The target is a DUF4258 domain-containing protein.

Target sequence: MKLLFSRHALEKMRERKISVEEVKKTISSGETIKEYRHDKPFPSRLVLGFPEGRPLHVVLAEDPEGVKYIITVYEPDPSLWEDGFRRRKKT

Starting binder sequence: QLLSKKEFKIDLKELKSGVIVDKLKASDKDFEKIAKKFKKDFKDGELFLFTVLDLIANAGAKSIRLDKKTGLPVFEMKDGDEIYVRLKDD

Folding the sequences together gives this model.
């Protein structure tokens, strides 16, 4: 597959010790839990995975040529997420 | 190890002598062009180049080039995936 990492995503991955392989596993085997159909320049989605036994959220967009743009990556905070990291808690 | 961006300088020979660079196939000219583009295109380019090499090259990259269509660095991975790196945030 073709992946495009933003500088922001790569810097977050280094800070949080998230590997490229964890991102690949999440986008290939994860569950799409939200879609942002009006995002520009392309629609984006939030994917949940557990690549190394920890939860990972990946926000990505895909262009018409199939390039996956990795917008951001983070480990969801369990104090902010419920339903197995699928739904943001009301605060 | 993280210094201010003005104090963080990378010699291209040091990059090529590192374990990560020894496994990455690129011509000396291509690698120099890629390194200069990181340094030219934004302030902390040398630190960001280290970040990219650590995350992507060590994750199984076999070669790197500048993609003619996008002008972006592209890593060809051993598994056949291609990883593009955006040098500037939008």
């Amino acid at each position: 597959m073709k992946l495009l990492f933003s500088r922001h995503a790569l810097e977050k991955m280094r800070e949080r010790k998230i590997s490229v392989e964890e991102v690949k596993k999440t986008i290939s085997s994860g569950e799409t839990i939200k879609e942002y159909r009006h995002d520009k320049p392309f629609p984006s989605r939030l994917v949940l995975g557990f690549p190394e036994g920890r939860p990972l959220h990946v926000v990505l967009a895909e262009d018409p040529e199939g390039v996956k743009y990795i917008i951001t990556v983070y480990e969801p905070d369990p104090s902010l997420w419920e339903d197995g990291f699928r739904r943001r808690k009301k605060t | 190890q993280l210094l201010s961006k003005k104090e963080f300088k990378i010699d291209l020979k040091e990059l090529k002598s590192g374990v990560i660079v020894d496994k990455l196939k690129a011509s000396d000219k291509d690698f120099e062009k890629i390194a200069k583009k990181f340094k030219k295109d934004f302030k902390d380019g040398e630190l960001f180049l280290f970040t990219v090499l650590d995350l992507i090259a060590n994750a199984g990259a076999k070669s790197i080039r500048l993609d003619k269509k996008t002008g972006l660095p592209v890593f060809e991975m051993k598994d056949g995936d291609e990883i593009y790196v955006r040098l500037k945030d939008d």

Structures and outcomes alike are computed, so every verdict rests on a prediction rather than an experiment.

What does L2M/E82K/I83S do to the starting binder? It is predicted to diminish binding sharply, and the mutant cannot be placed reliably on the target. Binder L2 lies in a loop without steady contact, but on strand 5, E82 forms a salt bridge with target K2 and I83 rests against target L3 and F5. Reversing that charge and losing that hydrophobic side chain could both hurt. The start remains the working design.

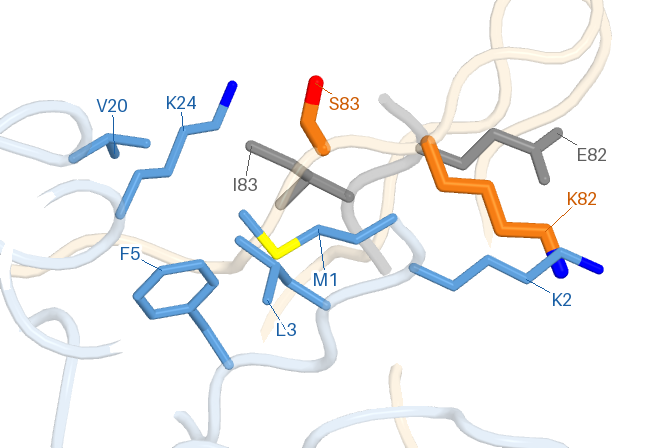
E82K and I83S are laid onto the earlier pose near target M1, K2, L3 and F5, with old side chains gray, new ones orange and target residues blue. These views use one predicted model apiece and draw its polar contacts as dashes; a bond that most other predictions lack is treated as absent in the text.

How about D44G/L55I/I83V? Predicted binding is about the same, and the edits are dropped. The binder's loop loses a faint touch on target R7 at position 44. On helix 2, I55 reaches target M13 and R14 as well as L10, while the shorter V83 keeps target F5 but loses L3. Small gains and losses may cancel.

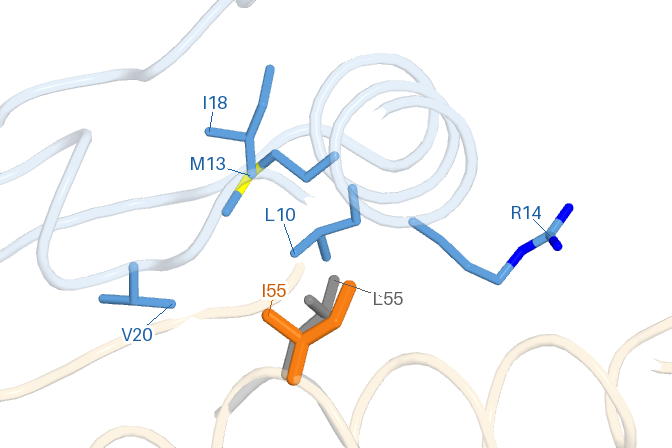
L55I is shown with target L10, M13, R14, I18 and V20.

What happens with F48S/V85L/L87R? Binding is predicted to diminish greatly, so the working design stays. F48, on binder helix 2, lies against target R7 and L10, and the small, polar serine holds neither. On strand 5, L85 only grazes the target L10 that valine packed against, and loop residue 87 loses its light contact with target R7. Lost hydrophobic packing is a likely cause, though no edit is isolated.

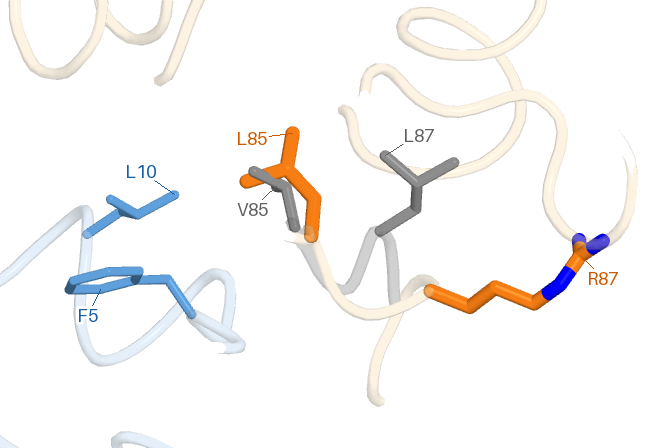
V85L and L87R appear beside target F5 and L10.

Does D54K, a charge reversal on helix 2, matter? It leaves predicted binding essentially unchanged and is not kept. Neither side chain makes lasting contact with the target, which may explain the tolerance.

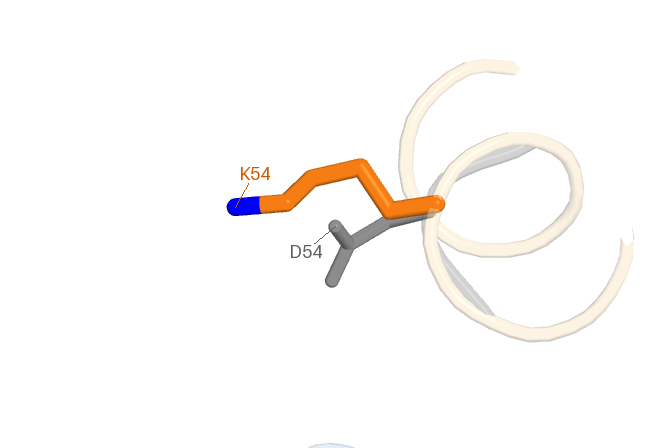
D54K is shown with no target residue close enough to draw.

What should we expect from L55N/K78E? Again the prediction hardly moves, and the working design stands. Binder loop position 78 engages nothing on the target either way. At 55, leucine's packing against target L10 gives way to hydrogen bonds from asparagine to the backbone of target I18 and V20, plus contact with S19.

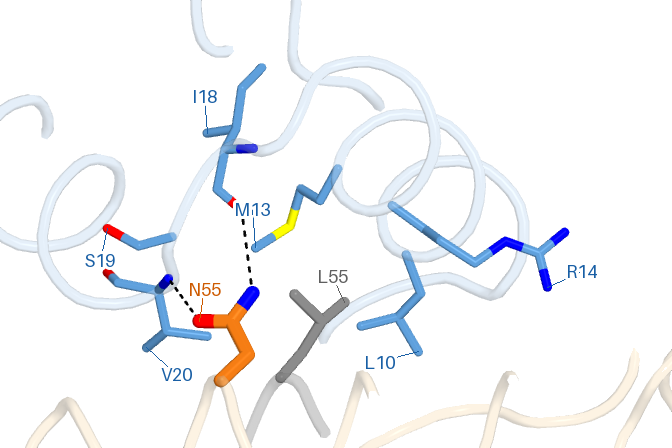
L55N is shown among target L10, M13, R14, I18, S19 and V20.

And L55N alone? It too is neutral for predicted binding and is set aside. The same hydrogen bonds form, and in both mutants binder F48 reaches target E11, binder A59 meets target E21, and binder R86 adds a backbone hydrogen bond with target R7. In this setting, the polar arrangement seems worth about as much as the hydrophobic one.

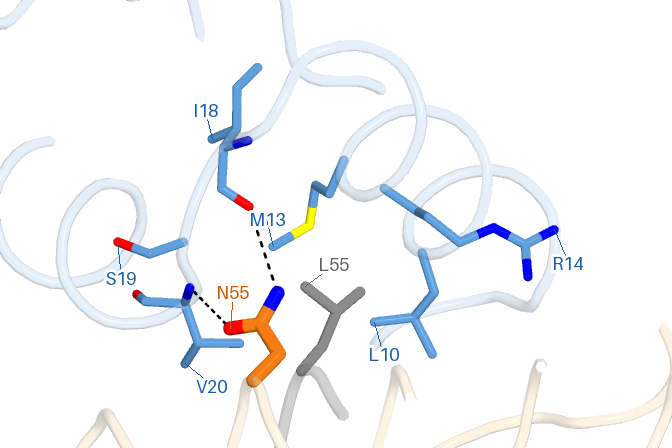
The single edit L55N appears with target residues including L10, I18, S19 and V20.

What does Y84I do on strand 5? Predicted binding holds level, and the tyrosine stays. Isoleucine gives up contact with target K2 but still lies against L4 and keeps the backbone hydrogen bonds with target L3 and F5. Strands pair through their main chains, and isoleucine suits a strand well, so the aromatic ring appears dispensable.

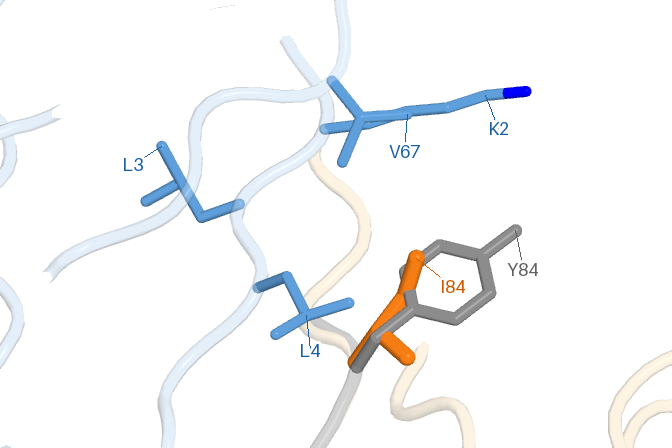
Y84I is drawn with target K2, L3, L4 and V67.

What about D90N, at the binder's C-terminus? It is predicted to boost binding, and this mutant becomes the working design. Neither residue holds a steady contact with the target, so the contacts do not explain the gain. The edit removes a negative charge, but whether that is the cause is unknown.

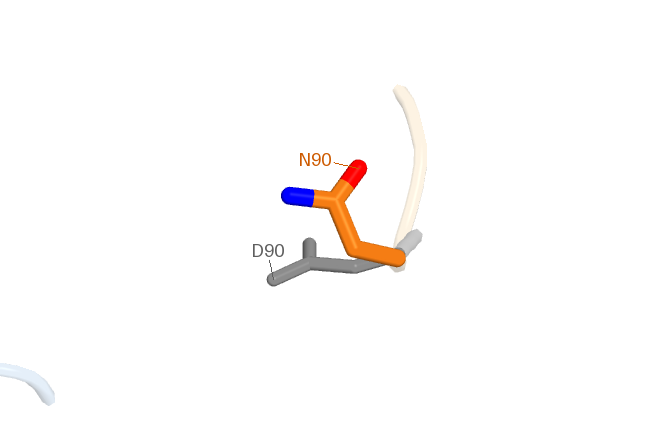
D90N is shown without target residues, as none lies close enough.

How does the binder take the loop edit F42K? Predicted binding is about unchanged, and the edit is left behind. Phenylalanine leans on target R7, whereas lysine finds no stable partner. The pose shifts: binder F48 loses target R7 and L10, and binder T51 loses its packing against target R14, while binder L47 picks up target R7, L10 and E11. One set of contacts apparently substitutes for another.

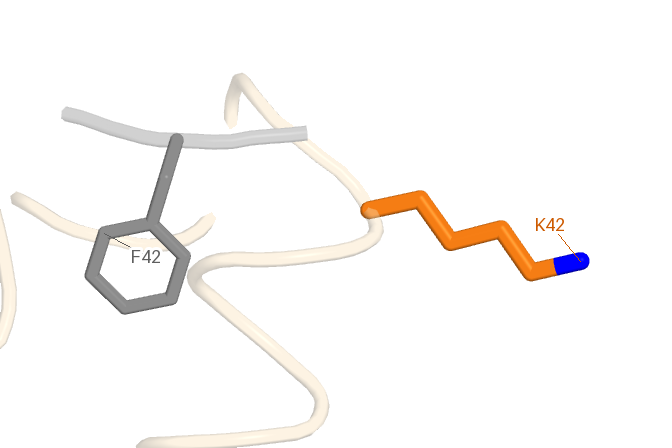
F42K is shown with the old binder laid onto the new pose and no target residue near enough to draw.

What comes of K33R on helix 1? It makes no appreciable difference to predicted binding and is not adopted. Both side chains are positive, and neither settles on the target. A hydrogen bond appears between binder T51 and target R14, without evident benefit.

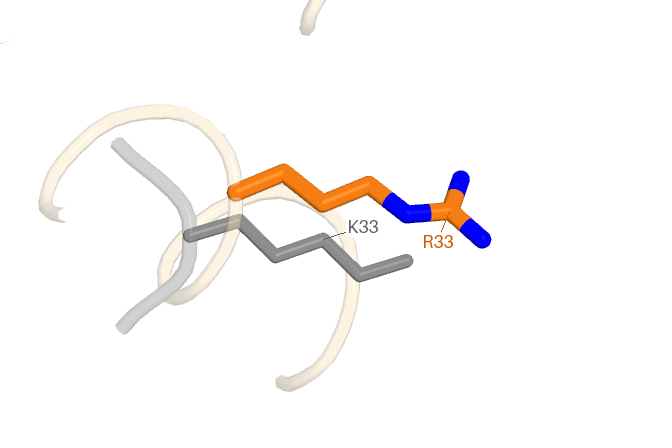
K33R appears with no target residue in drawing range.

Where does D28E/D41Y/L55N lead? The combination is predicted to boost binding, and all three edits enter the working design. On helix 1, position 28 stays out of contact, while Y41 gains a backbone hydrogen bond to target R7. Binder N55 again bonds to the backbone of target I18 and V20, binder R86 pairs with target R7, and binder F48 trades target R7 for E11. Since L55N alone was neutral earlier, the gain may come from the helix 1 edits or from the combination.

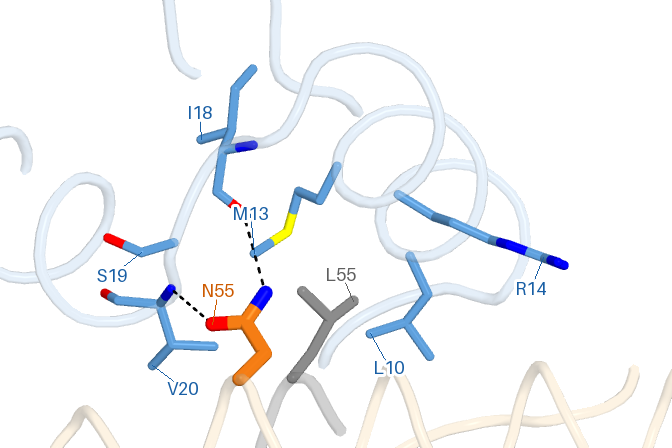
L55N is pictured with target L10, M13, R14 and I18 through V20.

What follows from F42T/E82K? A boost in binding is predicted, and the pair is carried forward. Threonine preserves the binder loop's contact with target R7. K82 keeps its backbone hydrogen bonds with target M1 and L3 but loses the salt bridge and packing with target K2. These contacts offer no clear reason for the gain, but they show that the salt bridge is dispensable here, which casts more suspicion on I83S in the first mutant.

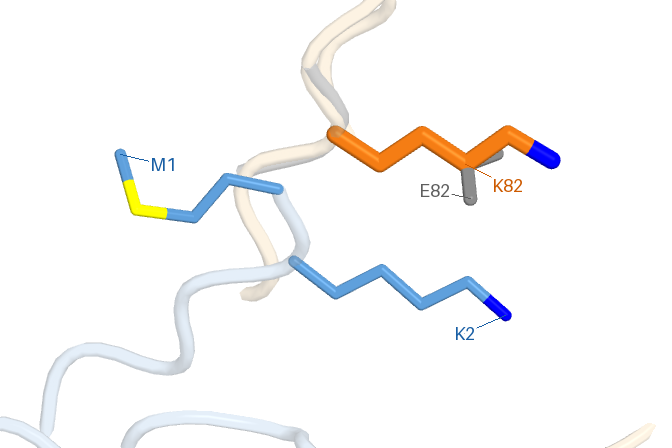
E82K is shown next to target M1 and K2.

What if we make L2K/N55L/K82E? This is predicted to diminish binding, and the working design is retained. Binder position 2 remains out of contact, and E82 restores the salt bridge with target K2. Leucine at 55 has no side-chain amide to bond to the backbone of target I18 and V20, and merely brushes them. That loss is a plausible cause, though it would mean asparagine matters more now than in the starting binder.

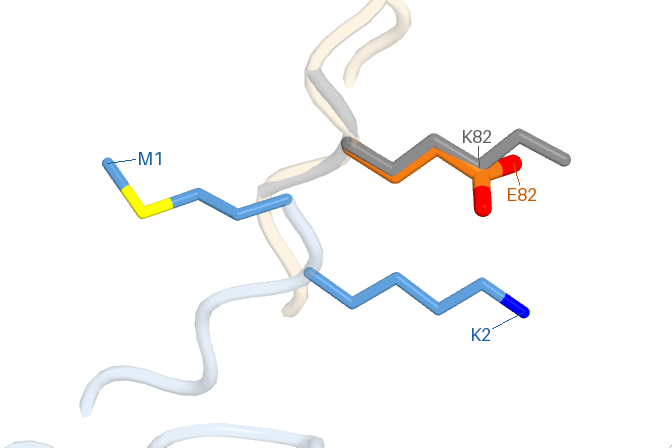
K82E is drawn alongside target M1 and K2.

How does K82E/R86K compare? It comes out about even in predicted binding and is not taken up. The salt bridge to target K2 returns, and K86 keeps the strand's backbone bonds with target F5 and R7 while losing contact with L4. Binder N55 loses its bond to target I18 but gains packing against V20. Unless the edits offset each other, K82E looks harmless, pointing to N55L in the previous mutant.

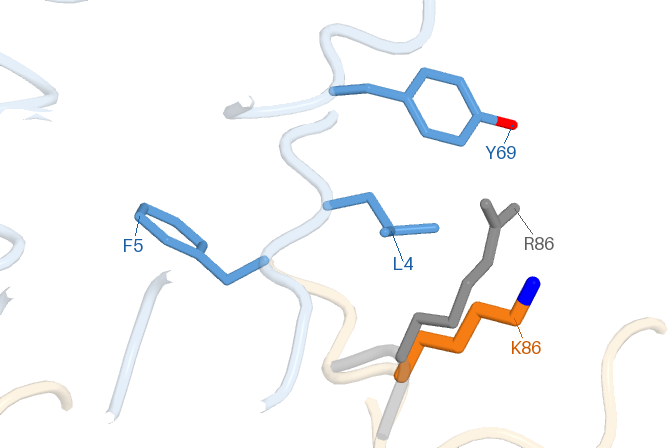
R86K appears with target L4, F5 and Y69.

What does N55Y do? It is predicted to diminish binding severely, so asparagine stays. Tyrosine lies against target M13 and bonds to its backbone, abandoning target I18, S19 and V20. Target R14 also loses its salt bridge with binder D44 and its contact with binder F48. The bulky ring probably cannot fit where the amide does, and disturbs the neighbouring interface.

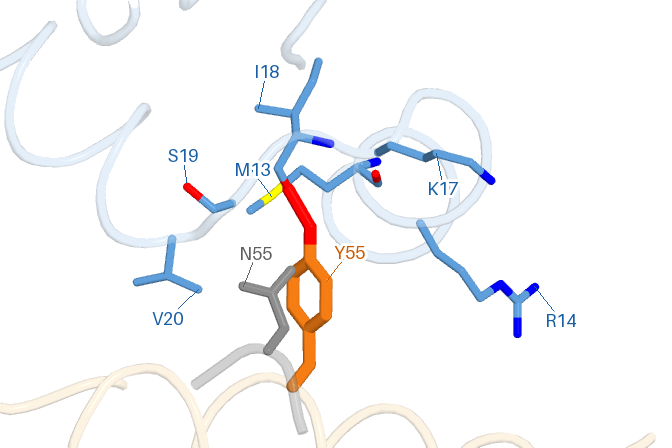
N55Y is shown among target M13, R14, K17, I18, S19 and V20.

What is the effect of T42Q/L72I/R86W? Predicted binding diminishes greatly, and none of the edits is kept. Q42 exchanges packing against target R7 for a hydrogen bond to target E11, and position 72, on binder strand 4, loses a glancing contact with target L4. W86 retains both the contact with target L4 and the backbone pairing. These modest changes do not account well for so large a drop.

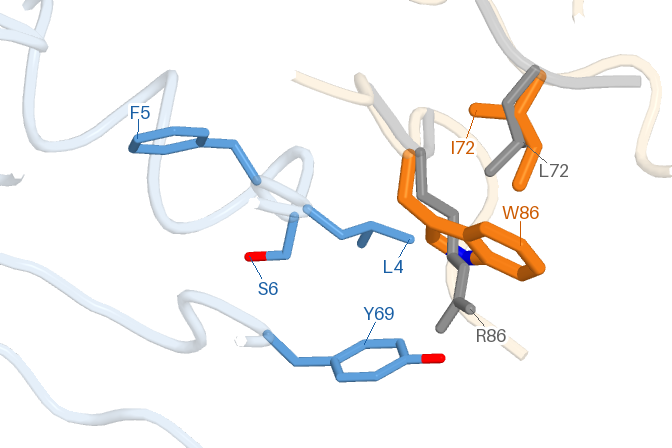
R86W and L72I are drawn with target L4, F5, S6 and Y69.

How does N55V fare? Valine is predicted to diminish binding, though less than tyrosine, and is not retained. It settles against target L10, M13 and R14, but its side chain cannot hydrogen bond to target I18 or V20. Binder Y41 and T42 lose target R7, and the salt bridge to target R14 passes from binder D44 to D54. In this design, hydrophobic packing at 55 seems an incomplete substitute for the amide's bonds.

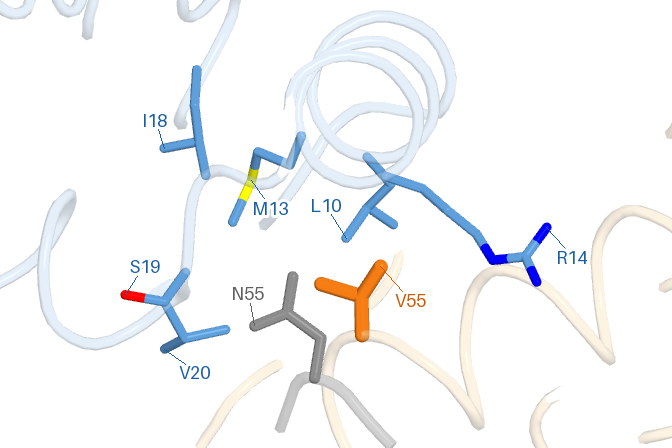
N55V is pictured beside target L10, M13, R14, I18, S19 and V20.

What would I56K/R86P/L87S do? Binding is predicted to diminish steeply, leaving the working design in place. Proline has no backbone NH to donate, and position 86 loses its pairing with target F5 and R7 along with its contact with L4. Binder residues 56, on helix 2, and 87 lose light contacts with target V20 and R7, respectively, and the pose shifts. Broken strand pairing is the likeliest cause, although the edits are not separated.

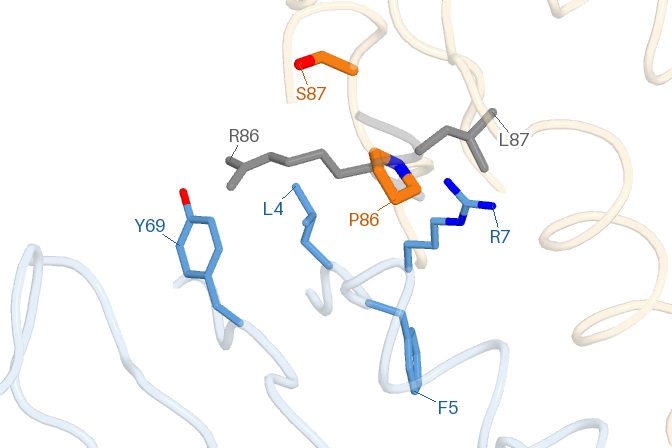
R86P and L87S appear with target L4, F5, R7 and Y69.

And what of N55S/D79M/L87W? It is predicted to diminish binding drastically, with no dependable bound arrangement, and is discarded. Serine may be too short to reach the target backbone as N55 does, methionine cannot replace the salt bridge from binder loop residue D79 to target K24, and tryptophan adds bulk near target R7. Any of these could contribute.

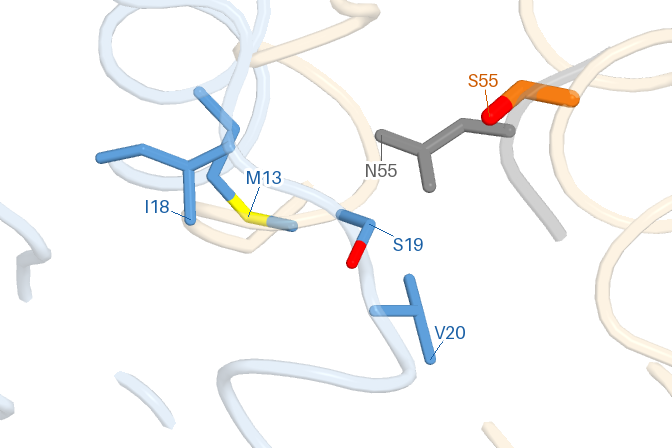
N55S is laid onto the earlier pose beside target M13, I18, S19 and V20.

The best design overall is the working design carrying D28E/D41Y/F42T/L55N/E82K/D90N. Together these edits are predicted to boost binding greatly over the start, and the interface is modelled with confidence.

Final binder sequence: QLLSKKEFKIDLKELKSGVIVDKLKASEKDFEKIAKKFKKYTKDGELFLFTVLDNIANAGAKSIRLDKKTGLPVFEMKDGDKIYVRLKDN

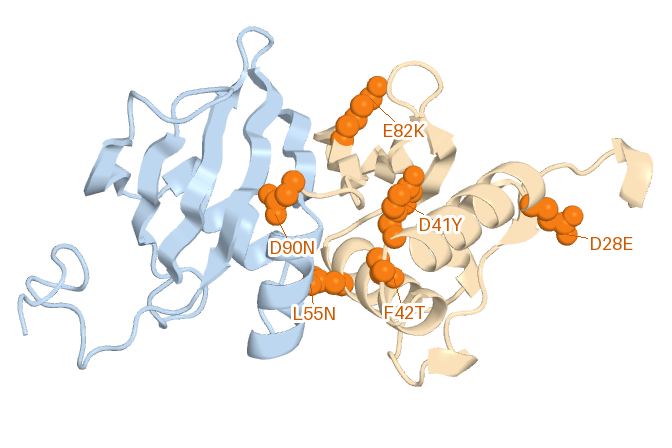
The whole final complex is shown with the target pale blue, the binder pale orange and the side chains that differ from the start as orange spheres.

So what does this target want from a binder? The predictions favor a strand that pairs with the target's N-terminal segment, through the backbones of binder residues 82, 84 and 86. Their side chains have some freedom: glutamate or lysine at 82, tyrosine or isoleucine at 84, arginine or lysine at 86. Between them, hydrophobic I83 and V85 cover target L3, F5 and L10, while the binder's acidic D79 and D81 pair with target K24.

Along the target's helix, the favored design sets an aromatic F48 against target L10, E11 and R14, supported by binder T51 and V52. Binder Y41 and T42 meet target R7, and binder D44 forms a salt bridge with target R14. At binder position 55, the predictions favor asparagine bonding to the backbone of target I18 and V20, a choice that is neutral at first but preferred in the improved design.

The predictions argue most directly against tyrosine or valine at 55 in that design. With less certainty, because the edits come in groups, they also argue against proline or tryptophan at 86, serine at 48 or 83, and removing the acid at 79.